Designing a nanobody against flagellar assembly protein H

A surface that mixes nonpolar side chains with charged ones poses two chemical problems at once: a binder must cover the former closely while finding polar partners for the latter. The largely helical site considered here, on flagellar assembly protein H from Microseira wollei, is such a surface. All structures and binding effects described below are computed predictions, not measurements.

The target sequence, possibly one domain of the protein, is: MLGLSELRQTRVFQEALEEGRQEGRQQGRQEGRQEGRQEGRQEGRQEGKLQSIPRISEFGLSQDAIGQILDLPPELVQQAATSFHQQNLAAFIQVVHRERTLFSPQDFVDLEQLIEVLPDNLEELSIAIINWYKQPEKSQILARLVQVRETLKNNTSESGYQTETSTVETPENQLYKQTLINQIAK

The starting nanobody is: QVQLVESGGGLAKPGGSLRLSCVATGTIFRIVAMGWYRQAPGKDRELVAEIFSRGIINYADSVKGRFTISRDDAKNAVYLQMSDLKSEDTAVYYCNILAFDRGSYGADPYEYWGQGTRVTVSS

Backbone model:
Amino acid sequence: MLGLSELRQTRVFQEALEEGRQEGRQQGRQEGRQEGRQEGRQEGRQEGKLQSIPRISEFGLSQDAIGQILDLPPELVQQAATSFHQQNLAAFIQVVHRERTLFSPQDFVDLEQLIEVLPDNLEELSIAIINWYKQPEKSQILARLVQVRETLKNNTSESGYQTETSTVETPENQLYKQTLINQIAK
Amino acid sequence: QVQLVESGGGLAKPGGSLRLSCVATGTIFRIVAMGWYRQAPGKDRELVAEIFSRGIINYADSVKGRFTISRDDAKNAVYLQMSDLKSEDTAVYYCNILAFDRGSYGADPYEYWGQGTRVTVSS
Repeated sequence: MLGLSELRQTRVFQEALEEGRQEGRQQGRQEGRQEGRQEGRQEGRQEGKLQSIPRISEFGLSQDAIGQILDLPPELVQQAATSFHQQNLAAFIQVVHRERTLFSPQDFVDLEQLIEVLPDNLEELSIAIINWYKQPEKSQILARLVQVRETLKNNTSESGYQTETSTVETPENQLYKQTLINQIAK
Repeated sequence: QVQLVESGGGLAKPGGSLRLSCVATGTIFRIVAMGWYRQAPGKDRELVAEIFSRGIINYADSVKGRFTISRDDAKNAVYLQMSDLKSEDTAVYYCNILAFDRGSYGADPYEYWGQGTRVTVSS
């Protein structure tokens, strides 16, 4: 026999499923009014999932986990998360360089050990760093990193100019791991 | 608004068992992941086990075969059955939930943490 809480949860869950099914079926079945309309709806649904990936990536989940949560293939998750991980590494490097007093000497020992055992892979390095700085004792570092990431995003958008190869691509794409180690070791 | 209430911690002997429970109260629209983390004295908080809404489960290597995570979606609850407890399992255990604030596309994710429940395994 269902309790009140179980009835509410069942109703909410079924409403969400029915809403998604109904939107997909009935809008798509409006007699294939145009493949453009059906294609646009499917792109809108996928685009919404893709837009959420940077926010989910802030929690340090693996790309496989994100794919399971959103029911997306790993290739789309990786594509949608790449810019976030690049920005995250850039922000982390900037905070380590400009605001070293947020870190203890032990923090740098721990970070060097963490990074040394990882492959030179953008996503693995970024995810490991996220899980390191999201510890409760590192809340000041987390807060600062969020601010710096937003500033880096806004500066790129607000300038309207692209020094695309010098500001975004070049330092991040060459040697992610060695760049991190050099900044941590100082 | 959302509160996670953990229970079931306490003192255990080596080889013993405990069952942790975590119940979420408040308005949560769509839970997509639930899990348990632990923090031993002087150590960073580490994942113990997590379970996703689609049924995938991950365990830390140190607890595989000894701990079992499960959930009850009707109660918004997650459980950790701990068996064959060892002294290195001594820690504060934290419940963690990842949820979306709505069911439509572009929903924002929110992460919730419990206050922790202490598990002590002493010989």

Residues are numbered sequentially along each chain, not by an antibody scheme. In the starting model, the binder's three variable loops, CDR1, CDR2 and CDR3, meet the target's nonpolar Ile56, Phe59, Ala65, Ile69 and Leu70, and form salt bridges with its Arg55, Asp71 and Lys134. Every mutation is in the binder, and each variant is compared with the parent sequence, meaning the best design so far.

(1) The first variant combines phenylalanine 52 to serine, leucine 98 to isoleucine and tyrosine 105 to serine: predicted binding worsens sharply. In the parent, Phe52 of CDR2 covers the target's Ala65 and Ile69, while Leu98 and Tyr105 of CDR3 rest against its Phe59 and Arg45. No reliable complex emerges for the variant. Replacing two rings with serines plausibly removes too much packing surface, although the three effects cannot be separated.

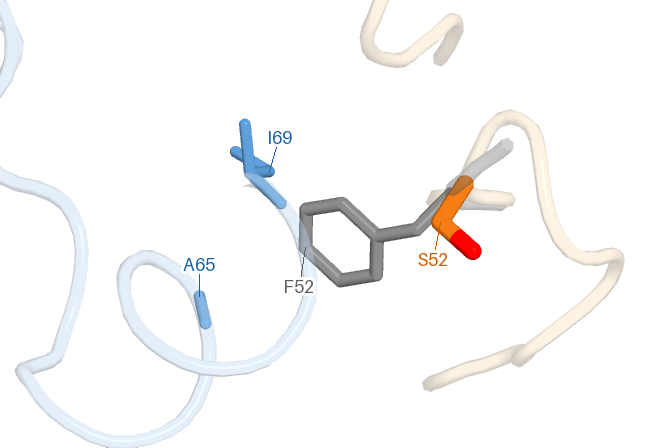
Phenylalanine 52 to serine beside target Ala65 and Ile69, with the old side chain in gray, the new one in orange and target residues in blue. Here and below, any dashes link polar atoms that lie close in one sampled model; a bond that most other predictions lack is treated as absent in the text.

(2) If phenylalanine 29 to methionine, arginine 54 to tyrosine and tyrosine 105 to tryptophan are made together, binding is likely to be far poorer. Phe29 in CDR1 has no lasting target contact, but Arg54 in CDR2 forms a salt bridge with the target's Asp71 and a hydrogen bond to its Gln68 backbone. Tyrosine cannot supply that positive charge, and tryptophan adds bulk near target Arg45. Either might explain why the variant cannot be placed with confidence.

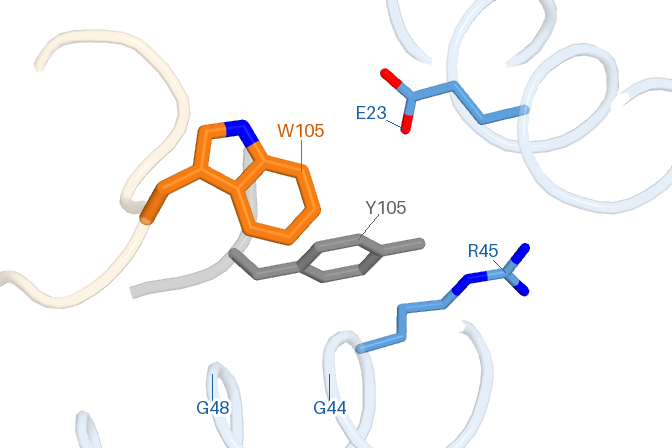
Tyrosine 105 to tryptophan near target Gly44, Arg45 and Gly48.

(3) The binder bearing phenylalanine 29 to histidine, tyrosine 105 to glutamate and glutamate 111 to asparagine is predicted to hold the target much less well than the parent sequence. Glu111 in CDR3 both lies against the target's Phe59 and pairs with its Lys134; asparagine is shorter and uncharged. Glutamate at 105 might seem suited to target Arg45, but the model yields no dependable arrangement to support such a pairing.

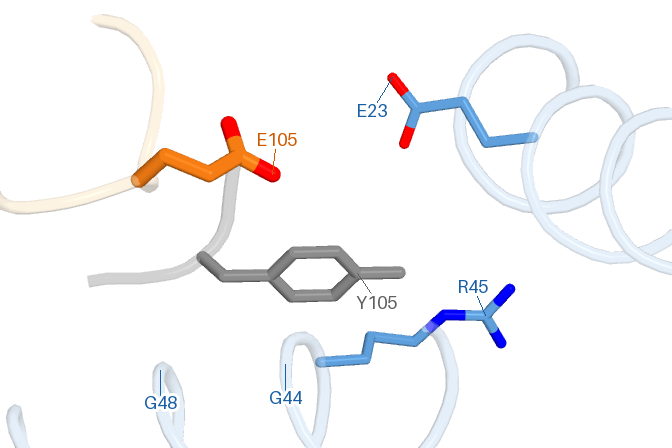
Tyrosine 105 to glutamate near target Glu23, Arg45 and Gly48.

(4) When tyrosine 105 to phenylalanine and glycine 106 to valine are applied, modelled binding stays about the same. The binder shifts, and the ring at 105 leaves the target's Arg45 for its Lys49 and Leu70. Valine, like glycine, only grazes target Gly48. Elsewhere, binder Pro109 loses target Ile56, and the binder's own Arg45 loses target Pro136. Gains and losses appear to balance, and the parent is retained.

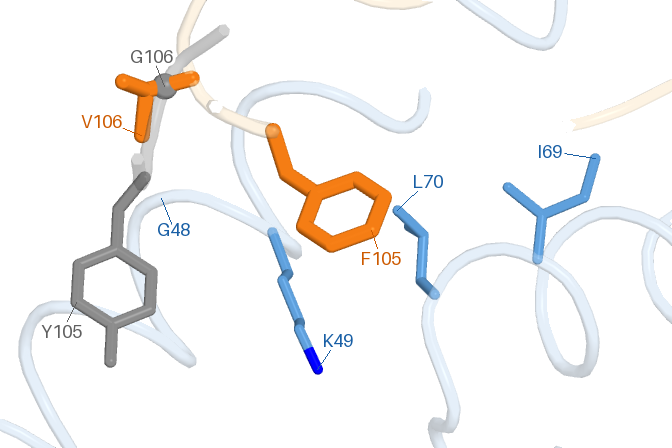
Tyrosine 105 to phenylalanine and glycine 106 to valine with target Gly48, Lys49, Ile69 and Leu70.

(5) For the variant with phenylalanine 29 to methionine and phenylalanine 52 to leucine, binding probably deteriorates severely, and no trustworthy complex is found. Leucine remains hydrophobic but lacks the broad, flat face that Phe52 presents to the target's Ala65 and Ile69. That loss is the more obvious explanation, though position 29 could matter indirectly by shaping CDR1.

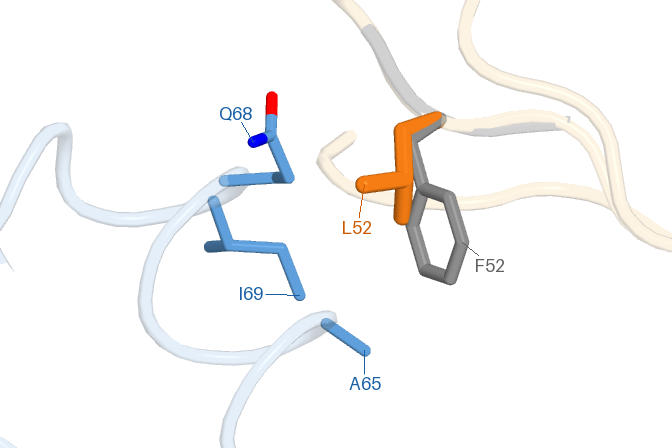
Phenylalanine 52 to leucine beside target Ala65, Gln68 and Ile69.

(6) With phenylalanine 100 to serine and glutamate 111 to leucine, the predicted binding outlook is strongly negative. The parent's Phe100, in CDR3, nestles against the target's Ile56, Ile69 and Leu70, which a small polar serine would cover poorly. Leucine at 111 cannot pair with target Lys134. Both packing and charge complementarity are presumably weakened, and the binding orientation becomes uncertain.

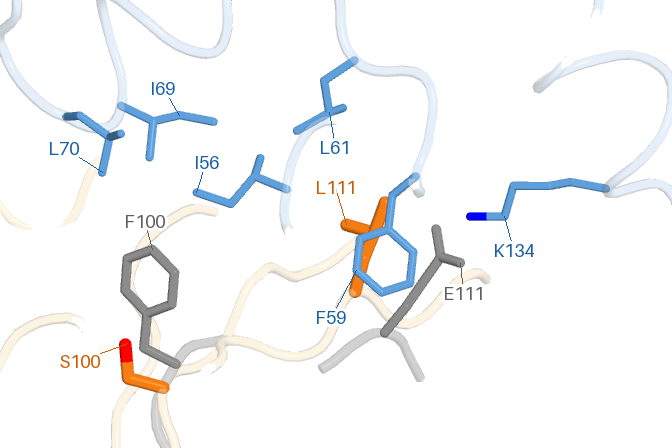
Glutamate 111 to leucine and phenylalanine 100 to serine with target Ile56, Phe59, Ile69, Leu70 and Lys134.

(7) The mutations considered next are valine 32 to isoleucine and glutamate 111 to aspartate: predicted binding worsens greatly. Val32 in CDR1 touches the target's Ile69, where an extra carbon may cause crowding. Aspartate keeps the charge of Glu111 but may fall short of target Lys134. Without a credible complex, the contacts cannot establish why such conservative changes cost so much.

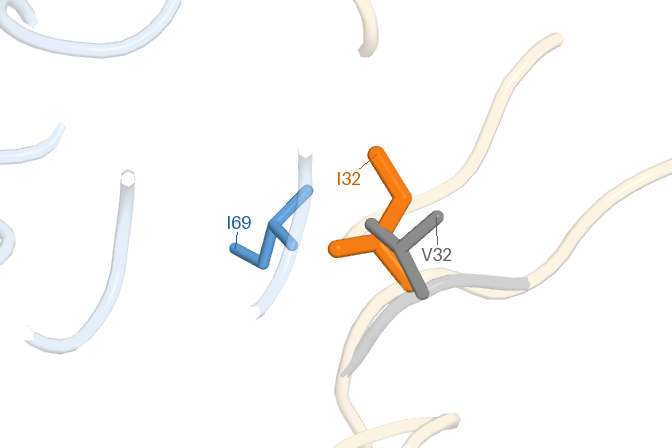
Valine 32 to isoleucine beside target Ile69.

(8) If proline 109 to glutamate, tyrosine 110 to isoleucine and glutamate 111 to tyrosine are introduced, binding is likely to be much weaker. Pro109 fits against the target's Arg55, Ile56 and Phe59, whereas Tyr110 only brushes Phe59. The variant has no well-defined placement, perhaps because it exchanges a rigid ring for a charge beside nonpolar residues while also removing the partner of target Lys134.

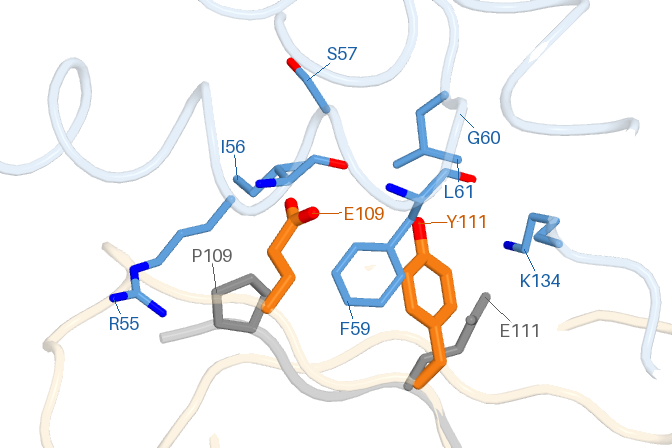
Proline 109 to glutamate and glutamate 111 to tyrosine near target Arg55, Ile56, Phe59 and Lys134.

(9) The binder bearing phenylalanine 52 to isoleucine, leucine 98 to alanine and phenylalanine 100 to leucine is expected to attach far more weakly than the parent sequence. All three positions stay nonpolar, but each shrinks. The parent's side chains together cover the target's Ile56, Phe59, Ala65, Ile69 and Leu70, so the absence of a convincing complex may reflect their combined loss of volume.

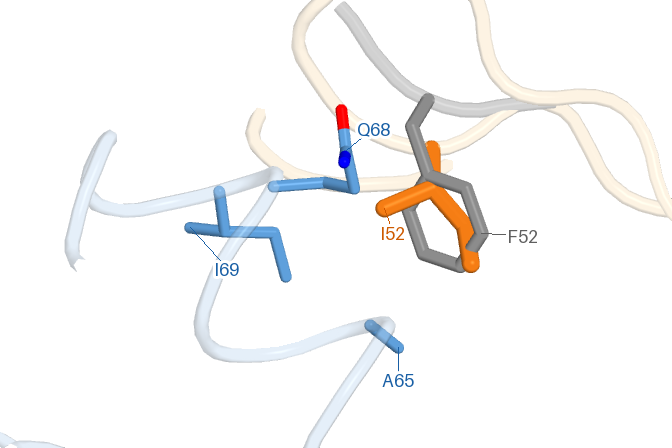
Phenylalanine 52 to isoleucine beside target Ala65, Gln68 and Ile69.

(10) When valine 32 to threonine and tyrosine 105 to aspartate are applied, predicted binding weakens drastically, leaving no reliable model of the complex. Threonine resembles valine in shape but would bring a hydroxyl to the target's nonpolar Ile69. Aspartate gives up the ring that rests on target Arg45. As in variant 3, an acid near that arginine does not rescue the combination.

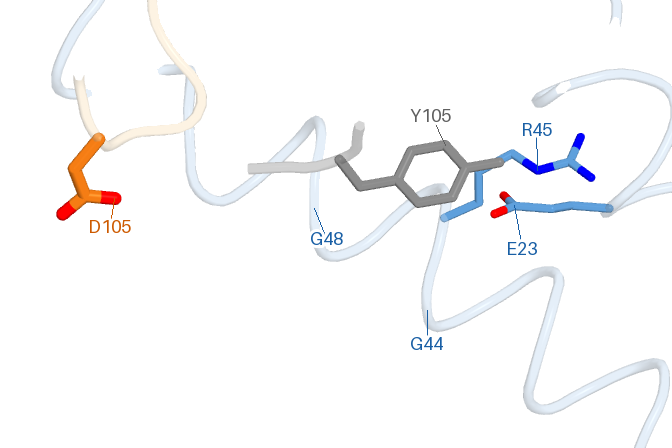
Tyrosine 105 to aspartate near target Glu23, Arg45 and Gly48.

(11) For the variant with isoleucine 56 to threonine and aspartate 108 to leucine, binding probably declines steeply. The binder's Ile56, in CDR2, leans on target Gln68, and its Asp108, in CDR3, forms a salt bridge with target Arg55. Threonine offers less surface, and leucine offers the arginine neither a charge nor a hydrogen-bond acceptor. Either loss could account for the uncertain placement of this variant.

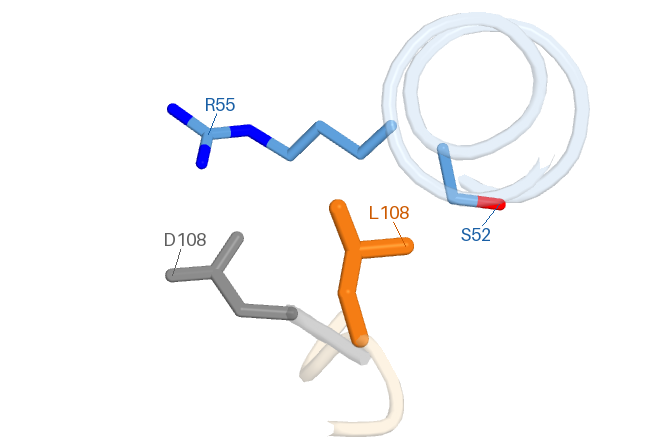
Aspartate 108 to leucine near target Ser52 and Arg55.

(12) With tyrosine 110 to lysine and glutamate 111 to aspartate, the computed binding outlook is markedly negative, with no dependable complex. Lysine replaces a ring at the edge of the target's Phe59 and adds positive charge next to the acid that pairs with target Lys134. Aspartate at 111 also occurs in variant 7, suggesting that reach matters here, though neither variant isolates it.

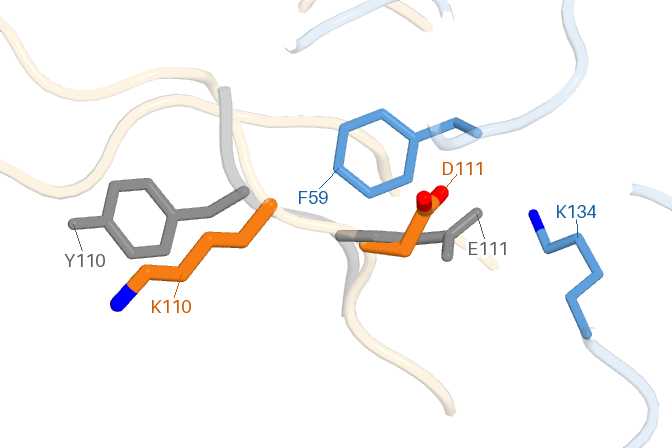
Glutamate 111 to aspartate and tyrosine 110 to lysine near target Phe59 and Lys134.

(13) Here the mutations are valine 32 to isoleucine and phenylalanine 52 to arginine: predicted binding falls a long way. Both parent residues contact the target's Ile69. Arginine would place a charge over this nonpolar spot, beside a bulkier residue at 32, which may be why no convincing fit is found.

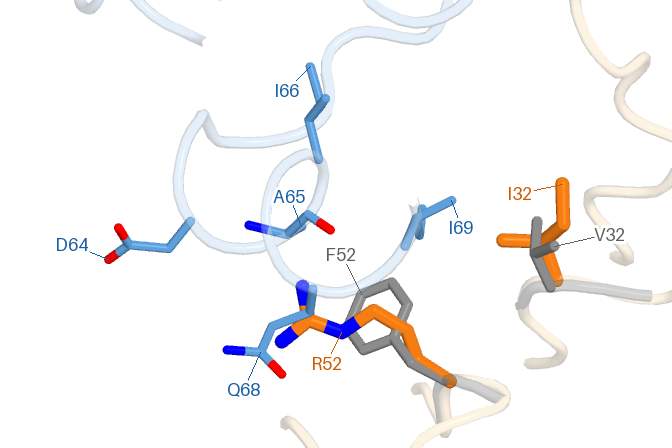
Phenylalanine 52 to arginine and valine 32 to isoleucine near target Ala65, Gln68 and Ile69.

(14) If glycine 106 to alanine and aspartate 108 to asparagine are made, binding is likely to be better. Asn108 hydrogen-bonds to the target's Arg55 in place of the salt bridge, while Ala106 lightly touches that arginine as well as target Gly48. The binder shifts, and its Phe100 gains contact with target Ser52. A neutral polar partner thus seems sufficient for Arg55, and alanine may steady the loop, but neither mutation can be credited alone. This variant becomes the parent sequence.

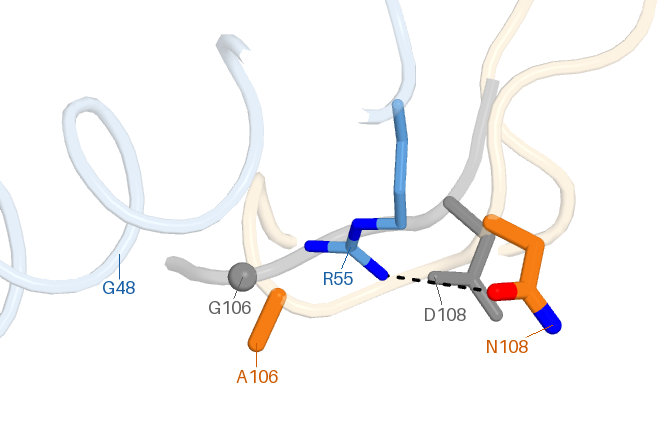
Aspartate 108 to asparagine and glycine 106 to alanine with target Gly48 and Arg55.

(15) The binder bearing isoleucine 56 to tyrosine, leucine 98 to phenylalanine and phenylalanine 100 to leucine is predicted to stick better than the parent sequence. Where Leu98 reaches only the target's Phe59, Phe98 also meets its Ile56, Leu61 and Ile69. Leu100 keeps target Ile56 but releases Ser52, and Tyr56 retains target Gln68. As the binder shifts, Ala106 gains target Gln51 and the Ala107 backbone hydrogen-bonds to target Ser52, while Tyr105 leaves target Lys49 and Leu70, its partners in the current parent. Leu100 also occurs in variant 9, so its effect seems to depend on its neighbours; here it may make room for the ring at 98. All three mutations are carried forward.

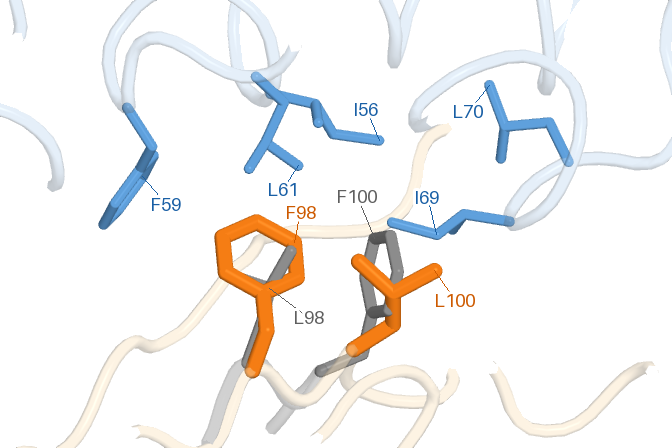
Leucine 98 to phenylalanine and phenylalanine 100 to leucine with target Ile56, Phe59, Leu61, Ile69 and Leu70.

(16) When phenylalanine 98 to glutamine and tyrosine 110 to isoleucine are applied, binding is expected to weaken greatly. Glutamine would put a polar amide among the target's Ile56, Phe59, Leu61 and Ile69, and isoleucine removes a ring that now rests on target Gln14. Both changes may contribute to the lack of a credible complex, and the parent is kept.

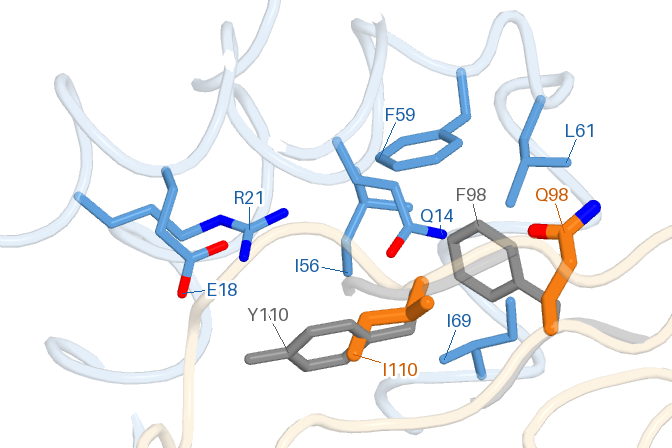
Phenylalanine 98 to glutamine and tyrosine 110 to isoleucine near target Gln14, Ile56, Phe59, Leu61 and Ile69.

The best design overall is variant 15, which carries Tyr56, Phe98, Leu100, Ala106 and Asn108. Its interface is modelled with confidence, and it is predicted to bind far better than the starting nanobody.

Its sequence is: QVQLVESGGGLAKPGGSLRLSCVATGTIFRIVAMGWYRQAPGKDRELVAEIFSRGYINYADSVKGRFTISRDDAKNAVYLQMSDLKSEDTAVYYCNIFALDRGSYAANPYEYWGQGTRVTVSS

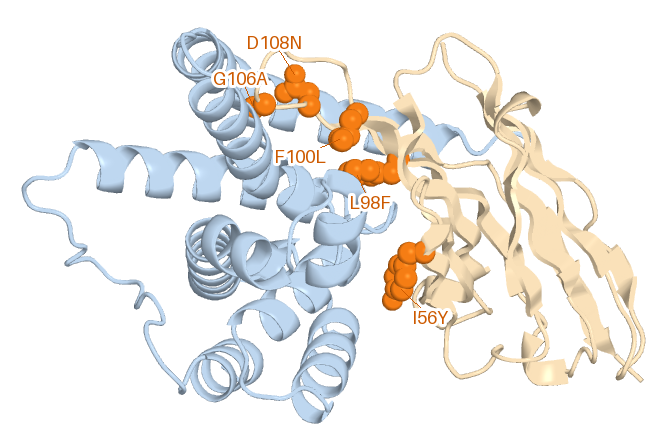
The final complex, with the target in pale blue, the binder in pale orange and the side chains that differ from the start as orange spheres.

The predictions favor a binder that fills the nonpolar patch formed by the target's Ile56, Phe59, Leu61 and Ile69. An aromatic ring at binder position 98 spans it, supported by Leu100 and Pro109, while Val32 and Phe52 cover Ile69 from the other loops and Tyr56 rests on target Gln68. Around this core, the favored partners are Arg54 for target Asp71, Glu111 for target Lys134, and Asn108 with the Ala106 backbone for target Arg55. Rings at 105 and 110 add peripheral packing.

Because mutations always come in groups, the cautions are inferences. The predictions argue against small or polar residues at 98 and 100, a purely nonpolar side chain at 108, and losing the ring at 105. They most consistently disfavor replacing Phe52 or Glu111: every variant that alters either, even conservatively, is predicted to bind far worse.